User: The target is an RNase H type-1 domain-containing protein from the Patescibacteria group.

Target sequence: MKKIIIYTDGGSRNNPGIAGAGVFISDEKGNELKKAKKFLGIQTNNWAEYEALIIGLEKAKGLLGSEIGNTEVEVRMDSQLIVRQINGEYRVKEPSLFQQFVKVNNLKVNFPHIQFVHIPRAENKEADRLANEAMDAK

Starting antibody Fv: VH: EVQLVESGGGLVQPGGSLRLSCAASGFSVSSYPIHWVRQAPGKGLEWVASIRTAGGVTSYADSVKGRFTISADTSKNTAYLQMNSLRAEDTAVYYCARNIGNIFSYSTKYLDYWGQGTLVTVSS VL: DIQMTQSPSSLSASVGDRVTITCRASQSYSNNLAWYQQKPGKAPKLLIYSGDLLQSGVPSRFSGSRSGTDFTLTISSLQPEDFATYYCQQHRFNIITFGQGTKVEIK

Computed backbone of the complex, before any changes:
């Protein structure tokens, strides 16, 4: 079965503050398949993390097309809070995140072989770099 | 209250077939994936198969691929395990269990509710 | 491919003892490990999921922890009802793998 890895990172400066999202999608050997970044305006860290995840899932869906059903998709994030919320282990209590949470859940339905894992920040460098580039261009 | 009740176990000869049922109550099998886990006498737990009815996703352990088929009938709120070409090593208590993560959090695979089990004996 | 090593295979302990059981997961940064208790003739019962989260209704003397690739189930003060077999479980995508089990017996 084919495997891809989606790295996402979102952040804001001053929380809330200037925010950006970064997405790096690779094969299991680390070869780049897709990059994305987006300036998010003024947002919180957690809002930016959720938006980066949404962008990552949307880009992966477009990339995989008809192969989505036969592809293992591993989403790597350096926010344990978001990973546990998406995995149903923590409640989402902040109302400003509710619509993003629902959108992630709707997107997940497209991926029959998906998992979400927490990774150390040092292992999320490409997504972090892309998020910072998005913030710096504004 | 969440309950799962297995049925359909019994004695069967090698090469035979058997269908197990897992009747669920207190939740919908359309909302929560169902797993089959077996335990041979005096042995540990072995995961067998799973089904997520939303999206039609099934998965099998290598030991049963091509011989066992998991399915569900949402109108009866029941999952099934069709076991064909049975072997002596398939002798076990078969449990059905509910996935803690529903269709919105199914990416986690922990089994929070289990049935009582049904014994399958494959012997000549 | 999921690989797990659960240890020990059995242990003897007295009521009141602190008991630890270890399971080595195949991925160093994944918290996708659970612990189950099974008493003779009964179905398994989920105790701990996601490495360290306590299932509803499970006594607080049970805890899960992680150090690197090693996950540990701890029973802080063993009770008579805790004599059972314990299994760790990891998942990878849709595939579930159980450890070999640890039998906790009366000393």
């Amino acid at each position: 079965m084919k495997k891809i890895i989606i790295y996402t990172d979102g952040g804001s400066r001053n929380n809330p503050g200037i925010a950006g999202a970064g997405v790096f999608i690779s094969d299991e050997k680390g070869n780049e398949l897709k990059k994305a970044k987006k300036f998010l305006g003024i947002q919180t860290n957690n809002w930016a993390e959720y938006e980066a995840l949404i962008i990552g899932l949307e880009k992966a869906k477009g990339l995989l097309g008809s192969e989505i059903g036969n592809t293992e998709v591993e989403v790597r994030m350096d926010s344990q809070l978001i990973v546990r919320q998406i995995n149903g282990e923590y409640r989402v209590k902040e109302p400003s995140l509710f619509q993003q949470f629902v959108k992630v859940n709707n997107l997940k339905v497209n991926f029959p072989h998906i998992q979400f894992v927490h990774i150390p920040r040092a292992e999320n460098k490409e997504a972090d770099r892309l998020a910072n580039e998005a913030m710096d261009a504004k | 209250e969440v309950q799962l009740v297995e049925s359909g176990g019994g004695l069967v000869q090698p090469g035979g077939s058997l269908r197990l049922s897992c009747a669920a109550s207190g939740f919908s099998v359309s909302s929560y994936p169902i797993h089959w886990v077996r335990q041979a006498p005096g042995k540990g737990l072995e995961w067998v198969a799973s089904i997520r009815t939303a999206g039609g996703v099934t998965s099998y352990a290598d030991s049963v691929k091509g011989r066992f088929t998991i399915s569900a009938d949402t109108s009866k709120n029941t999952a099934y395990l069709q076991m064909n070409s049975l072997r002596a090593e398939d002798t076990a208590v078969y449990y059905c269990a509910r996935n803690i993560g529903n269709i919105f959090s199914y990416s986690t695979k922990y089994l929070d509710y289990w049935g009582q089990g049904t014994l399958v004996t494959v012997s000549s | 491919d999921i690989q797990m090593t659960q240890s020990p295979s059995s242990l003897s302990a007295s009521v009141g003892d602190r008991v630890t059981i270890t399971c080595r997961a195949s991925q160093s940064y994944s918290n996708n490990l659970a612990w189950y208790q099974q008493k003779p003739g009964k179905a398994p019962k989920l105790l701990i999921y996601s490495g360290d989260l306590l299932q509803s209704g499970v006594p607080s003397r049970f805890s899960g922890s992680r150090s690197g690739t090693d996950f540990t189930l701890t029973i802080s003060s063993l009770q008579p009802e805790d004599f059972a077999t314990y299994y760790c479980q990891q998942h990878r995508f849709n595939i579930i793998t159980f450890g070999q089990g640890t039998k906790v017996e009366i000393k």

All structures and binding outcomes here are computed predictions, not measurements.

The first design combines H:Y110S, L:Y29F and L:L53F (H: is heavy, L: light, unprefixed residues are the target's, and numbering is sequential along each chain). H:Tyr110 grazes Glu89, L:Tyr29 rests on Ile119, and L:Leu53 on Arg84 and Glu89. How is the favourability of binding affected?

Model: It is predicted to fall sharply. No reliable pose emerges, and no single substitution can be blamed.

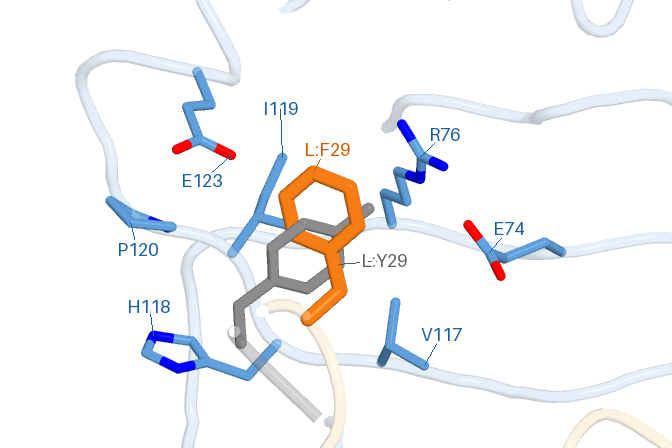
L:Y29F near Arg76, Ile119 and Glu123, with the old side chain gray, the new one orange and target residues blue. Here and below, any dashes link polar atoms that lie close in one sampled model; only those that persist from model to model count as bonds in the text.

User: In CDR-L2, L:Ser50 hydrogen-bonds to Glu89 and, through its backbone, to Arg84. How does L:S50Q rank against the template, still the starting design?

Model: Far below it in predicted binding. The model cannot place the antibody with confidence. Glutamine may be too long for a spot where the backbone itself meets the target.

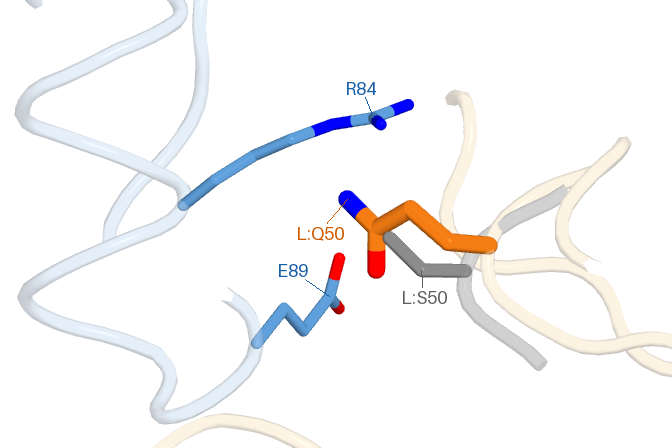
L:S50Q beside Arg84 and Glu89.

User: H:Arg52, in CDR-H2, only brushes Pro112. Does H:R52Y improve recognition?

Model: No, predicted recognition worsens. Tyrosine finds no lasting contact, though losing so faint a touch hardly explains the decline.

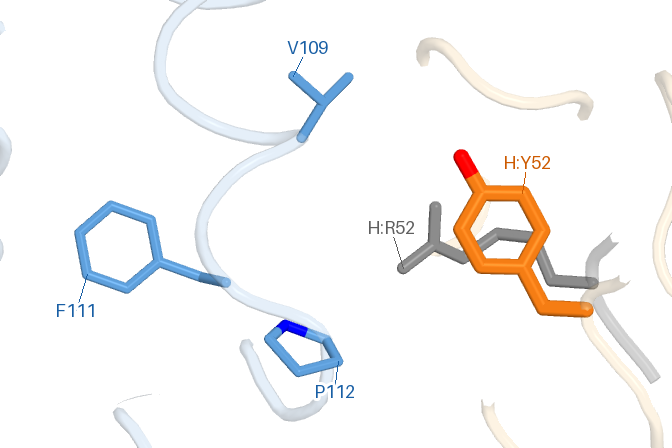
H:R52Y near Val109, Phe111 and Pro112.

User: Next come L:Y29L, L:Y49F and L:F93Y. L:Tyr29 meets Ile119, and framework L:Tyr49 skims Glu89. L:Phe93, in CDR-L3, covers Glu72 to Glu74 and His113 to Gln115, with a backbone hydrogen bond to Gln115. What happens to binding?

Model: It is expected to weaken. L:Leu29 merely grazes Glu74, while L:Phe49 settles against Glu89. L:Tyr93 keeps the backbone bond but packs only on Glu72, Ile114 and Gln115. Thinner packing at 29 or 93 could be responsible.

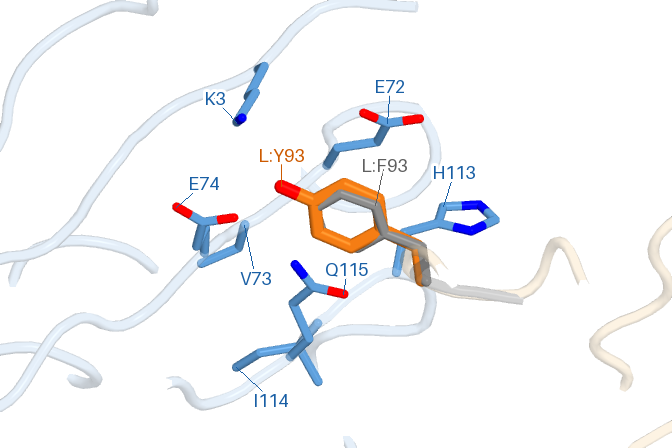
L:F93Y beside Glu72, Ile114 and Gln115.

User: In CDR-H3, H:Ser107 hydrogen-bonds to Asn87 and lies against Phe116. Where does H:S107T rank?

Model: Above the template in predicted binding, so it becomes the new template. Threonine keeps both interactions, and its extra methyl probably fills space or steadies the loop while preserving the hydroxyl.

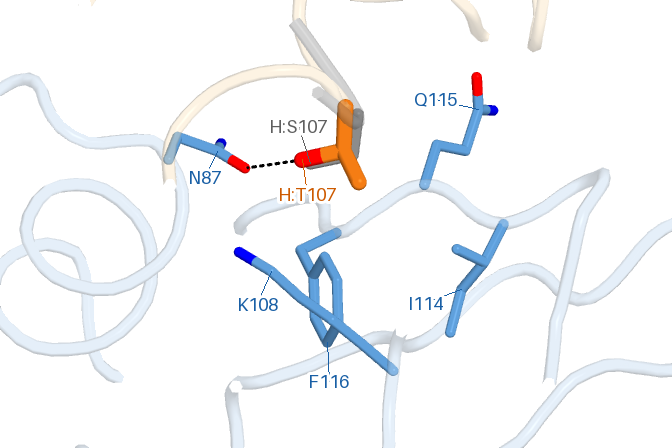
H:S107T near Asn87 and Phe116.

User: In this template, L:Tyr29 packs on Arg76 and hydrogen-bonds to Glu123, L:Asn31 has no stable contact, and L:Phe93 covers the same patch. Do L:Y29L, L:N31V and L:F93Y improve recognition?

Model: No, modelled recognition declines. L:Leu29 loses hold of the target, L:Val31 brushes Gln115 and Val117, and H:Thr108 trades packing on Asn87 for a bond to its backbone. L:Tyr93 retains phenylalanine's contacts this time, which casts suspicion on position 29 without isolating it.

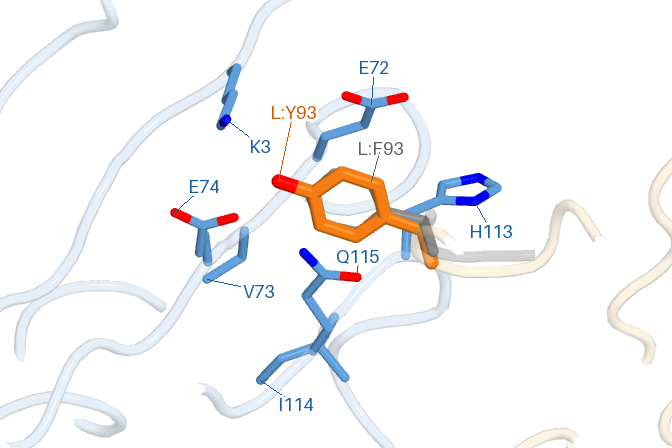
L:F93Y near Glu72 to Glu74 and His113 to Gln115.

User: L:Tyr29 contacts Arg76 and Glu123, and L:Asp52, in CDR-L2, forms a salt bridge with Arg84. How do L:Y29R and L:D52M affect binding?

Model: Predicted binding drops steeply. L:Arg29 pairs with Glu123 but presses against the like-charged Arg76. L:Met52 scarcely reaches Arg84, and L:Ser50 loses its backbone bond there. Both repulsion and the missing salt bridge may contribute.

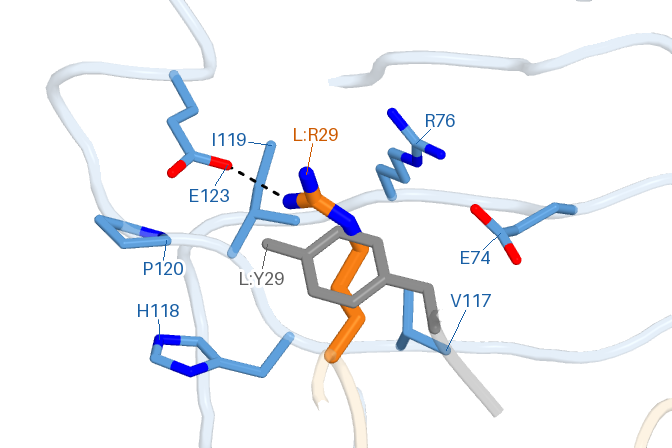
L:Y29R near Arg76 and Glu123.

User: H:Phe104, in CDR-H3, packs on Asn105 and bonds to Lys108 through its backbone. L:Tyr49 skims Glu89, and L:Arg92, in CDR-L3, pairs with Glu72 while close to Lys3. How does a design with H:F104I, L:Y49E and L:R92K rank?

Model: Far below the template, with no dependable pose predicted. The new glutamate might repel Glu89, or beta-branched isoleucine might distort the loop, but the effects cannot be separated.

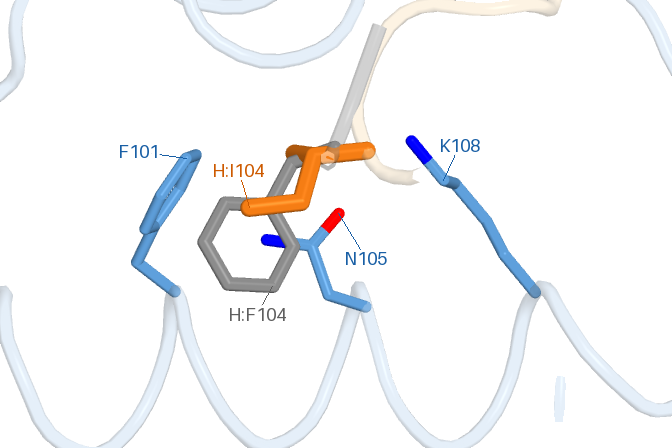
H:F104I near Phe101, Asn105 and Lys108.

User: H:Thr108, in CDR-H3, rests against Asn87. Does H:T108D improve recognition?

Model: No, predicted recognition is about the same, and the template stays. Aspartate packs on Asn87 and also Glu89, where like charges perhaps cancel the benefit of added contact.

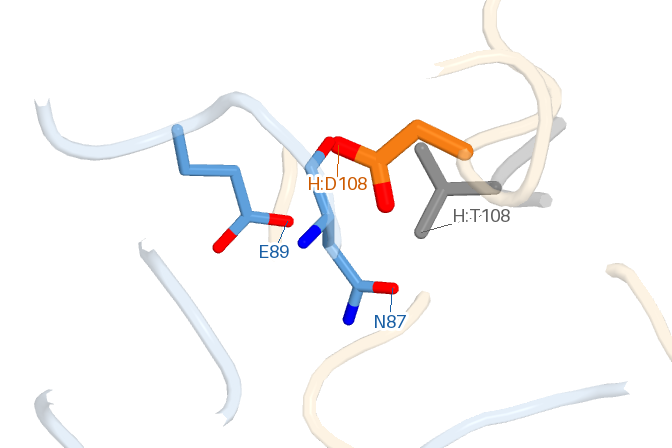
H:T108D beside Asn87 and Glu89.

User: H:Thr107 engages Asn87 and Phe116, L:Tyr29 meets Arg76 and Glu123, and L:Phe93 spans the strands around Val73 and Ile114. What do H:T107R, L:Y29H and L:F93Q do to binding?

Model: Computed binding falls heavily, and no convincing pose remains. Arginine may crowd threonine's site, and glutamine lacks phenylalanine's broad nonpolar face, though neither is tested alone.

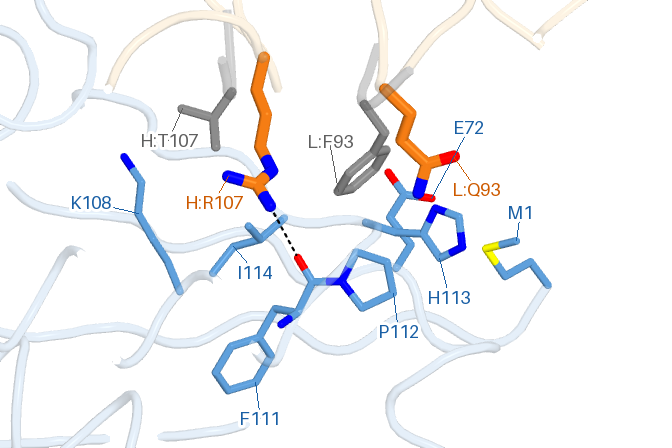
L:F93Q and H:T107R with Glu72, Lys108 and Phe111 to Ile114.

User: L:Asp52 forms the salt bridge with Arg84. Where does L:D52H alone rank?

Model: Below the template in predicted binding. Histidine hardly touches Arg84, L:Ser50 again loses its backbone bond, and H:Thr107 slips off Phe116. As with methionine, this suggests that the negative charge anchors CDR-L2 to the target helix.

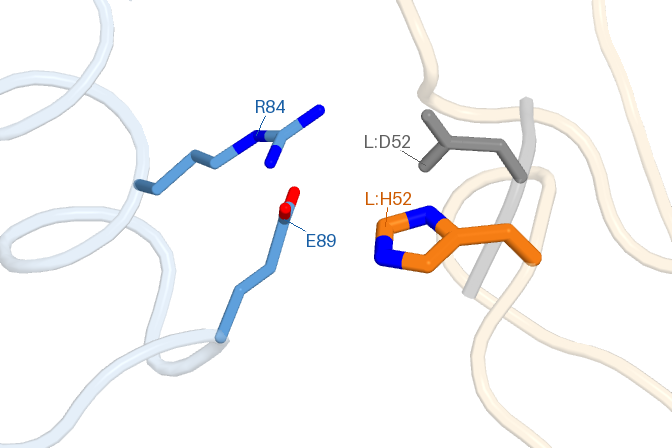
L:D52H near Arg84 and Glu89.

User: In the template's CDR-H3, H:Tyr106 only grazes Lys108 and Val109, while H:Thr108 rests on Asn87. Do H:Y106F and H:T108V improve recognition?

Model: Yes, predicted recognition improves, and both enter the template. H:Phe106 packs against Lys108, Val109 and Ile114, while H:Val108 stays on Asn87. Shedding the hydroxyl plausibly lets the ring settle into a largely nonpolar patch, but valine may share the credit.

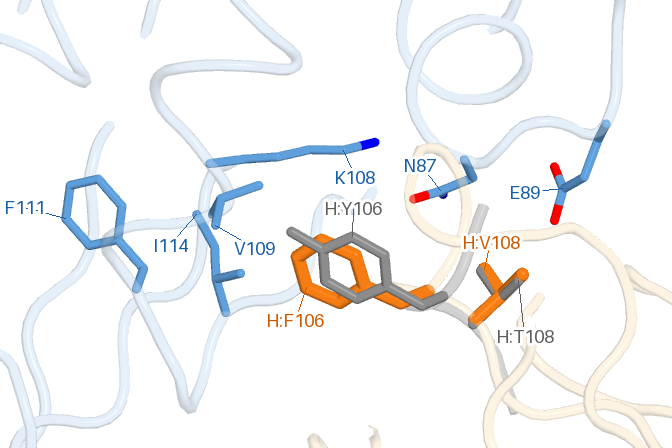
H:Y106F and H:T108V near Asn87, Lys108, Val109 and Ile114.

User: H:Pro33, in CDR-H1, makes no persistent contact. H:Phe104 meets Asn105 and Lys108, and L:Arg92 pairs with Glu72 near Lys3. How do H:P33A, H:F104L and L:R92Y affect binding?

Model: It is predicted to strengthen, and all three are carried forward. H:Ala33 stays off the target, and H:Leu104 preserves the packing and backbone bond. L:Tyr92 gives up the salt bridge but hydrogen-bonds to Lys3. Elsewhere, L:Ser50 loses packing on Glu89, and L:Asn94 its bond to the Pro112 backbone. Relieving repulsion with Lys3 is a plausible reason, though it is not isolated.

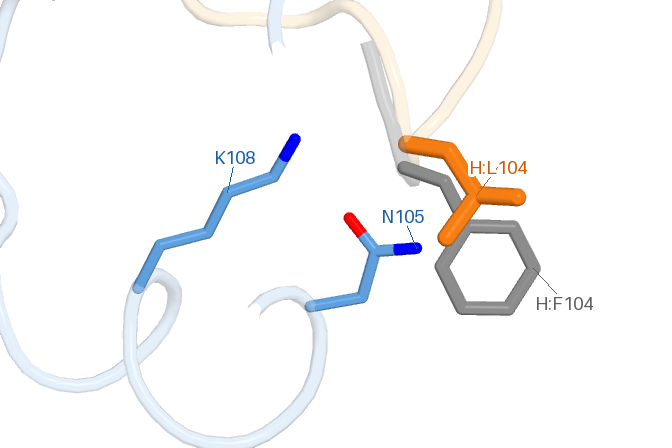
H:F104L beside Asn105 and Lys108.

User: H:Ser105 brushes Asn87, Gly88 and Lys108, H:Thr107 holds Asn87 and Phe116, and L:Phe93 now reaches Lys3 as well as its usual patch. How does a design with H:S105H, H:T107Y and L:F93H rank?

Model: Far below the template in predicted binding. H:His105 packs on Asn87 and Gly88, bonding to the Gly88 backbone. H:Tyr107 packs more widely and bonds to Lys108 and the Ile86 backbone, but loses the Asn87 bond. L:His93 lets go of Lys3 and His113, H:Val57 leaves Pro112, and L:Leu53 leaves Arg84. The bulkier CDR-H3 may gain local contacts by displacing the rest of the interface.

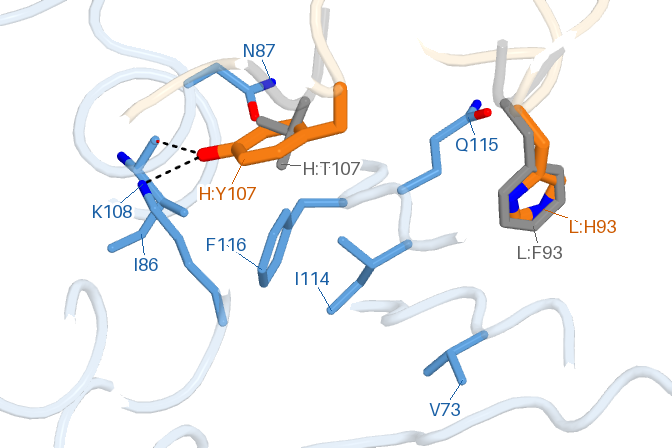
L:F93H and H:T107Y near Val73, Ile86, Asn87, Lys108 and Phe116.

User: Which design is best overall, and what does this target want?

Model: The best carries H:P33A, H:F104L, H:Y106F, H:S107T, H:T108V and L:R92Y. It has a confidently modelled interface and is predicted to bind far better than the start.

Final sequence: VH: EVQLVESGGGLVQPGGSLRLSCAASGFSVSSYAIHWVRQAPGKGLEWVASIRTAGGVTSYADSVKGRFTISADTSKNTAYLQMNSLRAEDTAVYYCARNIGNILSFTVKYLDYWGQGTLVTVSS VL: DIQMTQSPSSLSASVGDRVTITCRASQSYSNNLAWYQQKPGKAPKLLIYSGDLLQSGVPSRFSGSRSGTDFTLTISSLQPEDFATYYCQQHYFNIITFGQGTKVEIK

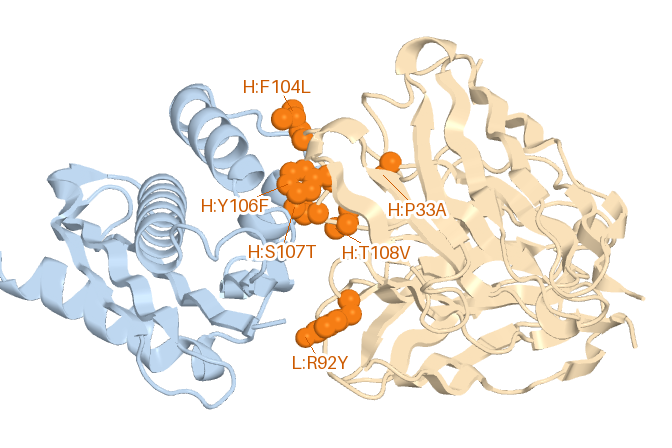
The final complex, with the target pale blue, the binder pale orange and side chains changed from the start as orange spheres.

In CDR-H3, the predictions favour a compact hydroxyl side chain at 107, with threonine the best tried, against Asn87 and Phe116. Around it they favour nonpolar packing: H:Leu104 on Asn105, H:Phe106 on Lys108, Val109 and Ile114, and H:Val108 on Asn87, although these arrive in combinations.

In CDR-L2, they favour small L:Ser50 and acidic L:Asp52 facing Glu89 and Arg84, supported by L:Leu53. In CDR-L3, they favour L:Phe93 across the target's strands, flanked by neutral hydrogen-bonding residues, L:Tyr92 for Lys3 and L:Asn94 for His113.

They argue against lengthening L:Ser50, removing the charge of L:Asp52 or putting tyrosine in place of H:Arg52. Designs with a bulky residue at H:107, or without L:Tyr29 or L:Phe93, also lose predicted binding, though always alongside other substitutions. Extra contacts appear to be worth little if they cost these anchors.